Interviewer: The target is a cohesin domain-containing protein from the Bacteroidota/Chlorobiota group.

Target sequence: MSQRKTYRYKNLSVAVQDNEDVTFTVDFISDVNTSYTLVDIPGNNDPEIDDEGSALLGKGSDLRSEKTIVVCDVDNLADQEDRITINFLVNGEVIVPFDKPKSEEPRPIIVLKIKFPEP

Starting nanobody, numbered sequentially: DVQLVESGGGLVQAGGSLRVSCAASGRGFDYLTMGWFRQAPGKEREFVAAISGRDGSTYYADSVKGRFTISRDSAKNTVYLQMNSLKPEDTAVYYCAADYMIQRSSYGRPSEYDYWGQGTQVTVSS

Folding the sequences together gives this model.
């Protein structure tokens, strides 16, 4: 049985100020029926996003000790879609403009590993 | 981040069996690919076995096929390596490794795994 293809972005870096609120957003451009995004931040606060939306990760100063891990599980894309197009954003800025043909993998898993250094 | 703790190593006679365990901390256990690597003194680290959390697919090094079985228990966030028909050549430090959703063609590549345990010694006597 073939494994679902995973797209991994391990070297992402977004500079943030110590007192800056850091918000992560999953924005599906393609129509999706079912997806789930897990966000694993330093410490014990682990937000979740069902389908699409935003999660507050915390202040920049709270996010520096380890990478933030995002796992986006696209389980069921609408049948009419030919491409899987998703913007992943930090504080309104696109950090990954994901855009892949559905024929390559109709149920992708997308992994982001993000550092939040000082400017 | 993911922290990995191995346990269950020890001394066993050739032909015997042993089970080693790797407990993972952190979220997303079902999205982790977890594997076992081993390193004997003076040798390079070699791949033993891996299992995907998402679909349960497994892959084994040729040297252990038919003797070792990798399995997982999602309730305990733990992966097991059941080692049967042990040979002195199996003597090594066994390391648990993990990363999110490694592709099966890459399971045997240590560079694909960002998270590593401290290792557990397995010694197989003649």
């Amino acid at each position: 049985m073939s494994q679902r293809k995973t797209y991994r972005y391990k070297n992402l870096s977004v500079a943030v100020q110590d007192n800056e609120d850091v918000t992560f957003t999953v924005d599906f451009i393609s129509d999706v029926n079912t997806s789930y995004t897990l966000v694993d931040i330093p410490g014990n606060n682990d937000p979740e996003i069902d389908d699409e939306g935003s999660a507050l990760l915390g202040k920049g100063s709270d996010l520096r000790s380890e990478k933030t891990i995002v796992v986006c599980d696209v389980d069921n894309l609408a049948d009419q879609e030919d491409r899987i197009t998703i913007n992943f954003l930090v504080n309104g800025e696109v950090i990954v403009p994901f855009d892949k043909p559905k024929s390559e993998e109709p149920r992708p898993i997308i992994v982001l590993k993000i550092k939040f250094p000082e400017p | 981040d993911v922290q990995l703790v191995e346990s269950g190593g020890g001394l066993v006679q050739a032909g015997g069996s042993l089970r080693v365990s790797c407990a993972a901390s952190g979220r997303g256990f079902d999205y982790l690919t977890m594997g076992w690597f081993r390193q004997a003194p003076g040798k390079e680290r070699e791949f033993v076995a891996a299992i995907s959390g998402r679909d349960g697919s497994t892959y084994y090094a040729d040297s252990v096929k038919g003797r070792f079985t990798i399995s997982r228990d999602s309730a305990k966030n733990t992966v097991y390596l059941q080692m049967n028909s042990l040979k002195p050549e199996d003597t090594a430090v066994y390391y648990c490794a993990a990363d999110y959703m490694i592709q099966r063609s890459s399971y045997g590549r240590p560079s694909e795994y960002d998270y590593w345990g401290q290792g557990t010694q397995v010694t197989v006597s003649s």

Designer: All structures and binding outcomes here are computed, not measured.

Interviewer: With D99Y in CDR3, would the binder hold the target more firmly?

Designer: No, far less firmly, the prediction says. Asp99 forms salt bridges with the target's Arg8 and Lys113. Tyrosine only rests against Arg8, and the pose shifts, suggesting that the negative charge anchors the loop.

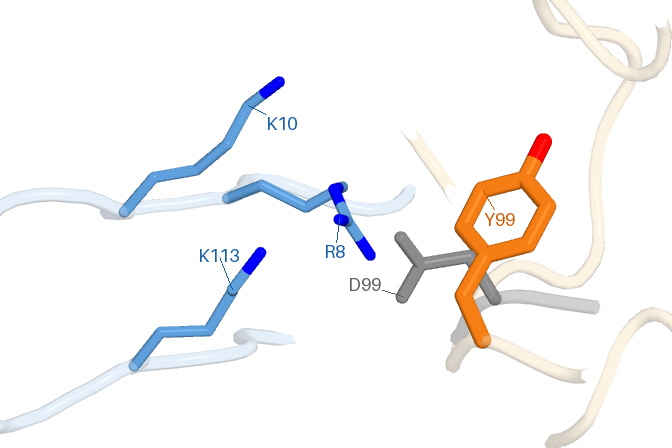
D99Y near target Arg8, Lys10 and Lys113, with the old side chain gray, the new orange and target residues blue. Here and below, any dashes link polar atoms that lie close in one sampled model; a bond that most other predictions lack is treated as absent in the text.

Interviewer: Summarise the consequence of I102L, also in CDR3.

Designer: Enhanced predicted binding, so this becomes the template. Leucine loses a backbone hydrogen bond to target Gln3, but binder Tyr100 now meets target Asp40, and binder Asp114 pairs with target Lys67. The benefit may be indirect, through how the loop sits.

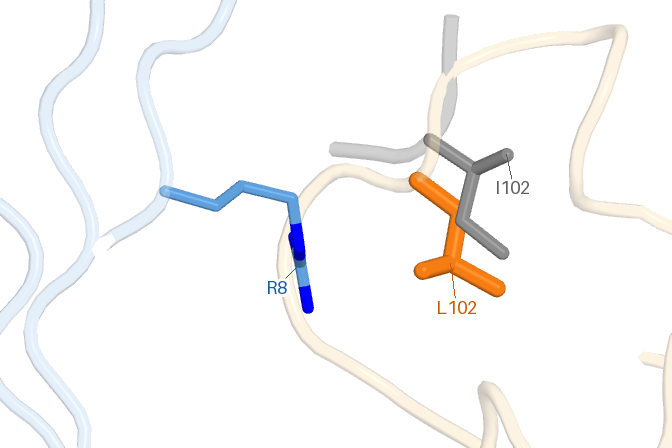
I102L near target Arg8.

Interviewer: Describe L102I+Q103S.

Designer: Decline, as modelled. Serine loses Gln103's hydrogen bond to the backbone of target Thr6, and the new Asp40 and Lys67 contacts disappear. Restoring isoleucine could explain the drop by itself.

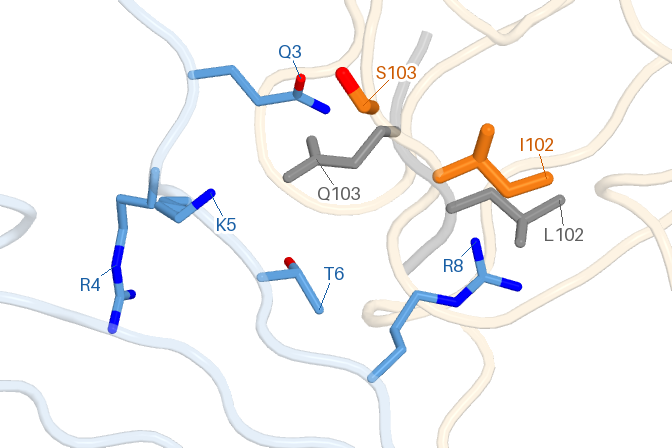
L102I+Q103S near target Gln3, Thr6 and Arg8.

Interviewer: Does M101Y reduce binding?

Designer: Yes, sharply, in the prediction. Met101 lies against target Thr6 and Ile109. Tyrosine also reaches Val71, but binder Tyr31 loses Val71 and Asp73. The rigid ring probably crowds its neighbour out.

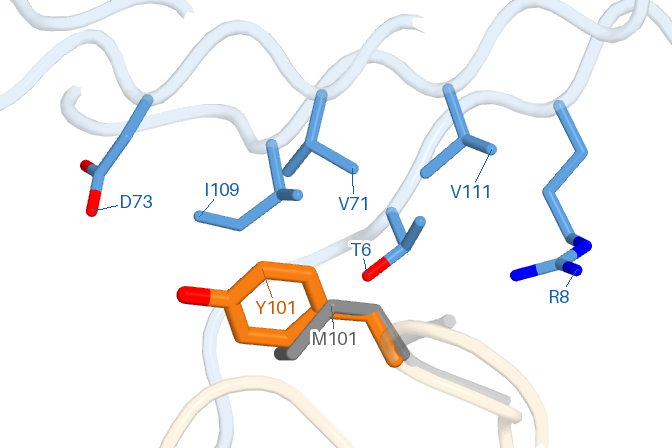
M101Y near target Thr6, Val71 and Ile109.

Interviewer: Would S57L+L102R give a firmer hold?

Designer: No, a weaker one is predicted. Leu57 in CDR2 adds contact with target Gln3, but Arg102 brings a positive charge beside target Arg8. Repulsion is plausible, though the mutations aren't separated.

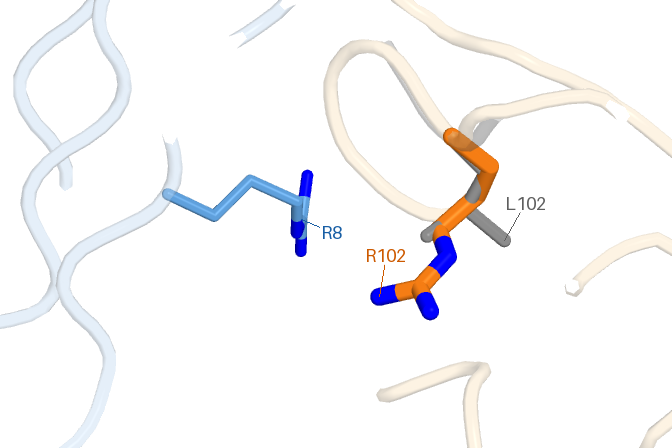
L102R near target Arg8.

Interviewer: Sum up G28K+M101L.

Designer: Reduced predicted binding. Lys28 in CDR1 gains a hydrogen bond to target Tyr36. Leu101 keeps its backbone bonds but no longer nestles against target Thr6, and binder Tyr31 loses packing with Asp73. Either mutation could be responsible.

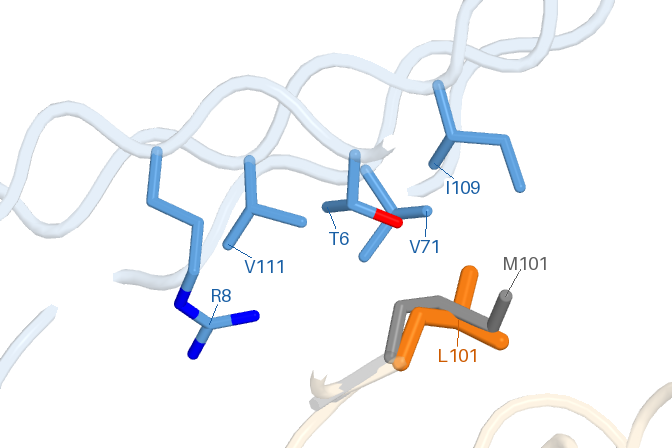
M101L near target Thr6, Arg8 and Ile109.

Interviewer: A verdict on D55L+D99Q?

Designer: Decline, computationally. Leu55 picks up target Gln3, while neutral Gln99 gives up both salt bridges. That echoes D99Y, although the CDR2 mutation may contribute.

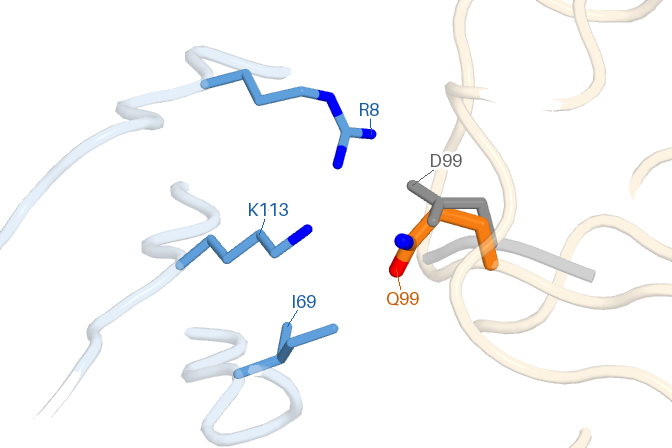
D99Q near target Arg8, Ile69 and Lys113.

Interviewer: Does Y100F+Y107F weaken binding?

Designer: Yes, the model says it does. Each mutation removes a hydroxyl, costing Tyr100's hydrogen bond to target Asp40 and Tyr107's to target Gln3. Phe100 still covers Ile69 and Val71, so the polar tips probably matter, though I can't say which matters more.

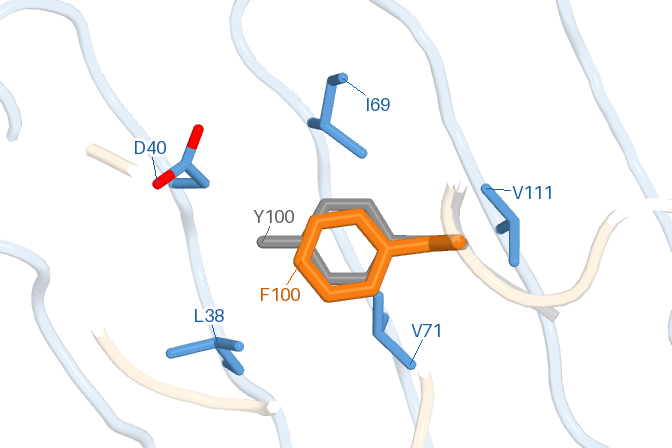
Y100F near target Asp40, Ile69 and Val71.

Interviewer: Would L102F tighten the grip?

Designer: No, the modelled grip is much looser. Phenylalanine gains a backbone hydrogen bond to target Gln3, but binder Tyr100 stops packing against Asp40. The bulkier ring may reposition the loop, though the contacts hardly explain so large a drop.

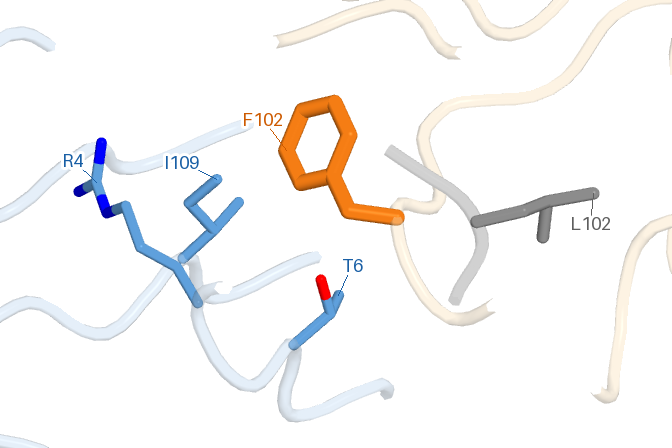
L102F near target Arg4, Thr6 and Ile109, with the old binder laid onto the new pose.

Interviewer: Summarise Y31I+S52N.

Designer: Greatly reduced predicted binding. Tyr31 in CDR1 spans target Tyr36, Val71 and Asp73, hydrogen bonding to the last. Isoleucine retains only Val71. Position 52 just grazes target Gln3 either way, making the tyrosine's loss the likelier cause.

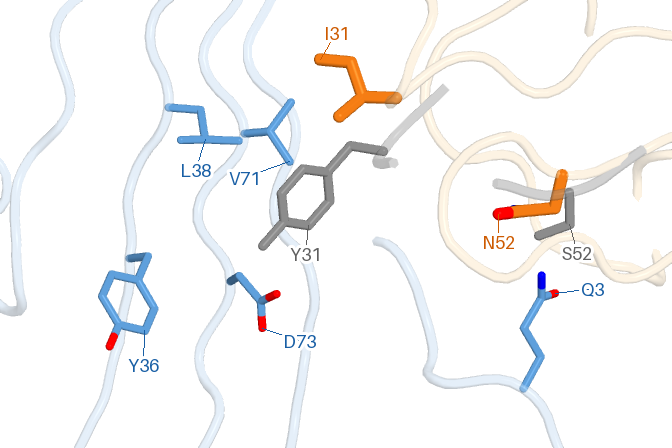
Y31I+S52N near target Gln3, Tyr36, Val71 and Asp73.

Interviewer: And S57H+R104I?

Designer: Improvement, by prediction, and both mutations enter the template. Arg104 only brushes the target's N-terminus, whereas isoleucine settles against Gln3 and bonds to it through the backbone. An uncharged side chain may suit that arginine- and lysine-rich stretch. Neither residue at 57 makes steady contact.

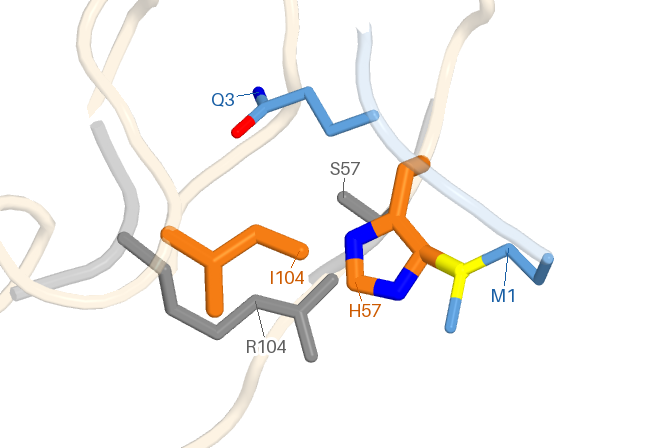
S57H+R104I near target Met1 and Gln3.

Interviewer: Does Y31L+I104S reduce binding?

Designer: Yes, a steep fall is predicted. Leu31 touches target Leu38 and Val71 but abandons Tyr36 and Asp73. Ser104 keeps the backbone bond to Gln3 without the packing. Both losses may count.

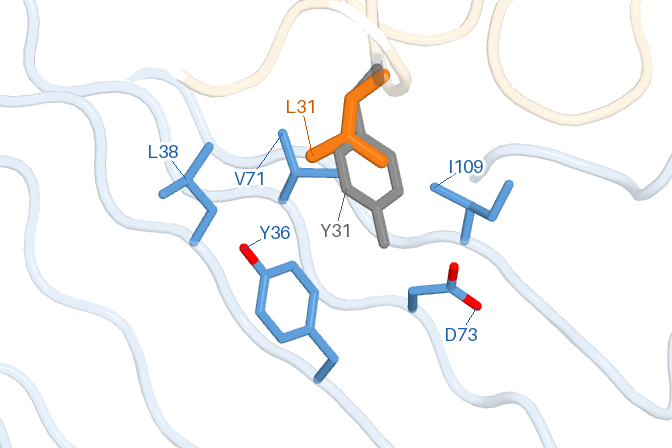
Y31L near target Tyr36, Leu38, Val71 and Asp73.

Interviewer: With H57S, would the binder hold more firmly?

Designer: No, about as firmly as before in the model, and the template keeps histidine. Serine merely skims target Gln3. This reversal suggests that R104I supplied the earlier gain.

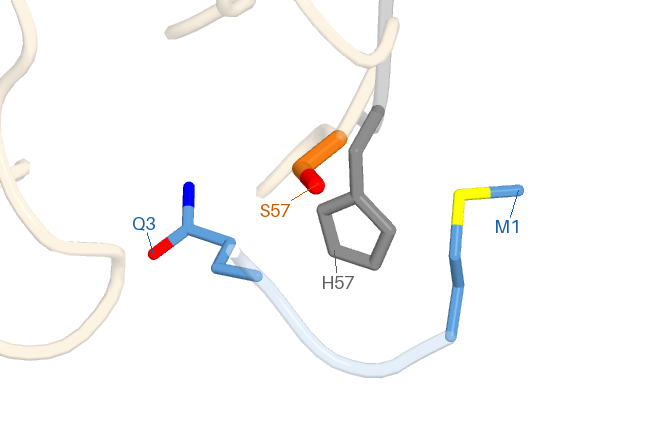
H57S near target Met1 and Gln3.

Interviewer: Sum up R27M+Q103H.

Designer: Much weaker predicted binding. Arg27 in CDR1 forms a salt bridge with target Glu48 and a hydrogen bond to Asp46's backbone, and methionine makes neither. His103 also drops glutamine's contacts with target Arg4, Lys5 and Thr6. With two polar networks gone, the blame can't be divided.

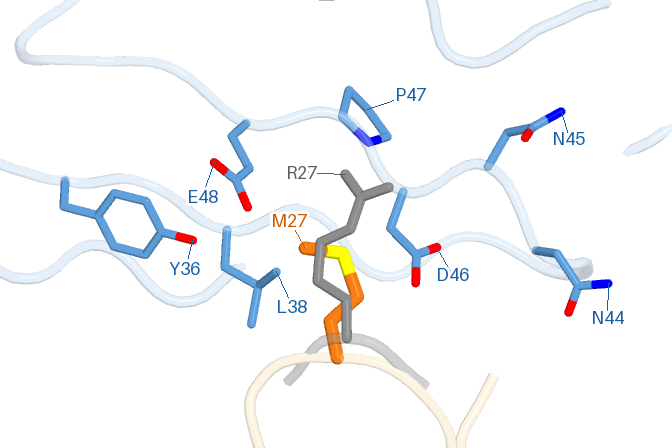
R27M near target Leu38, Asp46 and Glu48.

Interviewer: Describe L102S briefly.

Designer: A large predicted decline. Serine adds hydrogen bonds to target Arg4 and Thr6, but binder Tyr100 loses Asp40 and Met101 loses its backbone bond to Thr6. The new bonds seem to come at the expense of the neighbours' fit.

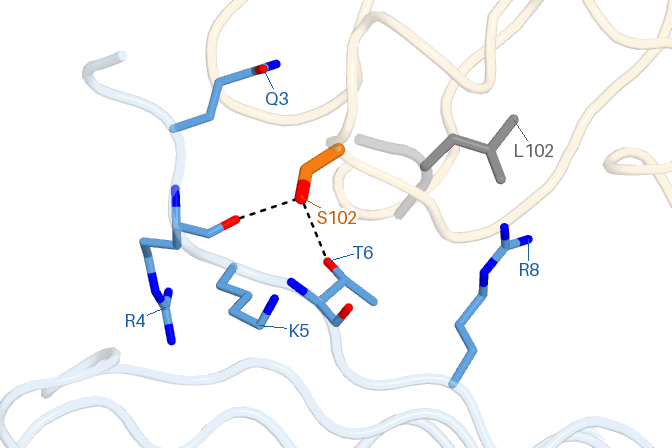
L102S near target Gln3, Arg4 and Thr6.

Interviewer: Does G26Y+D114T lower binding?

Designer: Yes, heavily, as computed. Thr114 in CDR3 replaces salt bridges to target Lys67 and Lys113 with a hydrogen bond to Lys113. Tyr26 reaches target Asp40, while neighbouring Arg27 loses packing against Leu38 and Asp46. Lost charge and a disturbed CDR1 are both plausible causes.

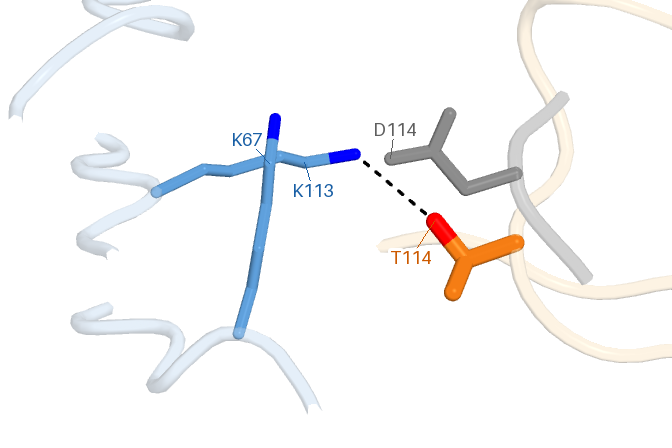
D114T near target Lys67 and Lys113.

Interviewer: Would Y31I+D99E hold more firmly?

Designer: No, far less firmly by prediction. Glu99 preserves both salt bridges, while Ile31 again keeps only target Val71. Every design replacing Tyr31 has fared badly, which implicates that loss, though each carries a second mutation.

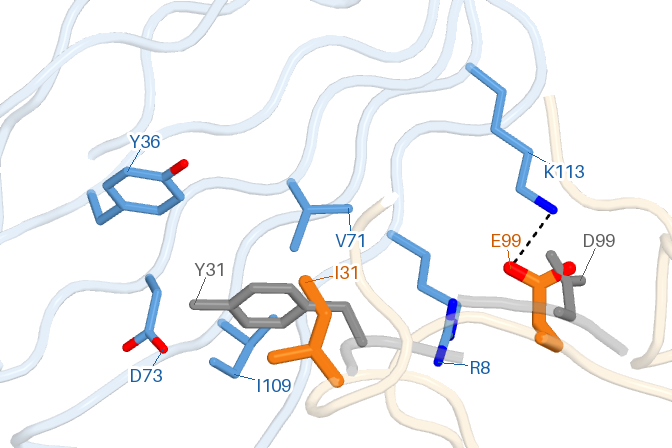
Y31I+D99E near target Arg8, Tyr36, Asp73 and Lys113.

Interviewer: Summarise R54L+D114E.

Designer: Enhanced predicted binding, and the template takes both. The longer Glu114 keeps the lysine salt bridges and adds packing against target Lys67 and Ile69, while binder Tyr115 also reaches Ile69. Leu54 in CDR2 sacrifices a salt bridge to target Asp73 but removes a positive charge near Arg4. Either mutation could supply the gain.

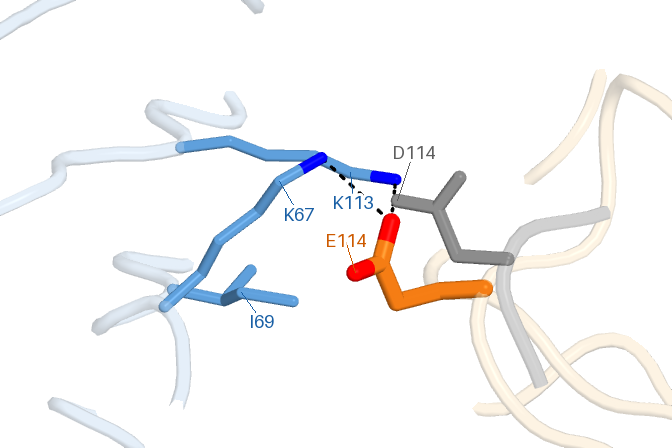
D114E near target Lys67, Ile69 and Lys113.

Interviewer: Which design is best overall?

Designer: That one, carrying R54L+S57H+I102L+R104I+D114E. It is predicted to bind far better than the starting nanobody, with a confidently modelled interface.

Final sequence: DVQLVESGGGLVQAGGSLRVSCAASGRGFDYLTMGWFRQAPGKEREFVAAISGLDGHTYYADSVKGRFTISRDSAKNTVYLQMNSLKPEDTAVYYCAADYMLQISSYGRPSEYEYWGQGTQVTVSS

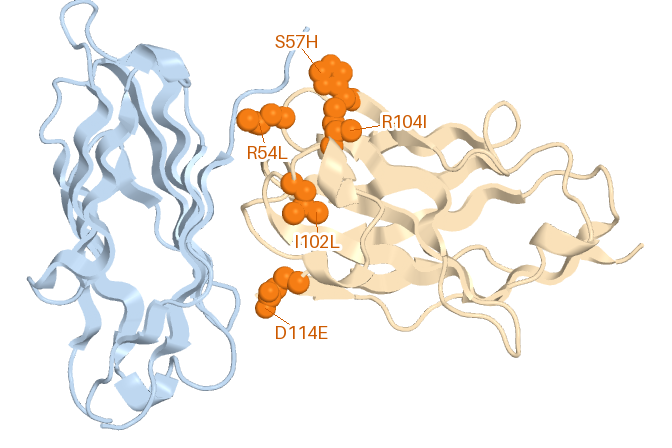
The final complex, with the target pale blue, the binder pale orange and side chains differing from the start as orange spheres.

Interviewer: What does this target want from a binder?

Designer: The predictions favor acidic residues facing its basic patch: Asp99 against target Arg8 and Lys113, and Glu114 against Lys67 and Lys113. Binder Arg27 supplies the opposite charge for target Glu48.

They favor tyrosines at binder positions 31 and 100, whose rings cover the strand surface around target Val71 while hydrogen bonding to Asp73 and Asp40, respectively. Flexible Met101 fits against target Thr6 and Ile109, with its backbone bonded to Thr6 and Arg8. Leucine does best among the residues tried at 102, isoleucine appears to suit 104, and 57 accepts serine or histidine.

They argue against neutralizing the charged anchors, putting aromatic rings at 101 or 102, or placing positive charge near target Arg8. Extra contacts are no guarantee, since several designs gain them while losing established ones and fare worse.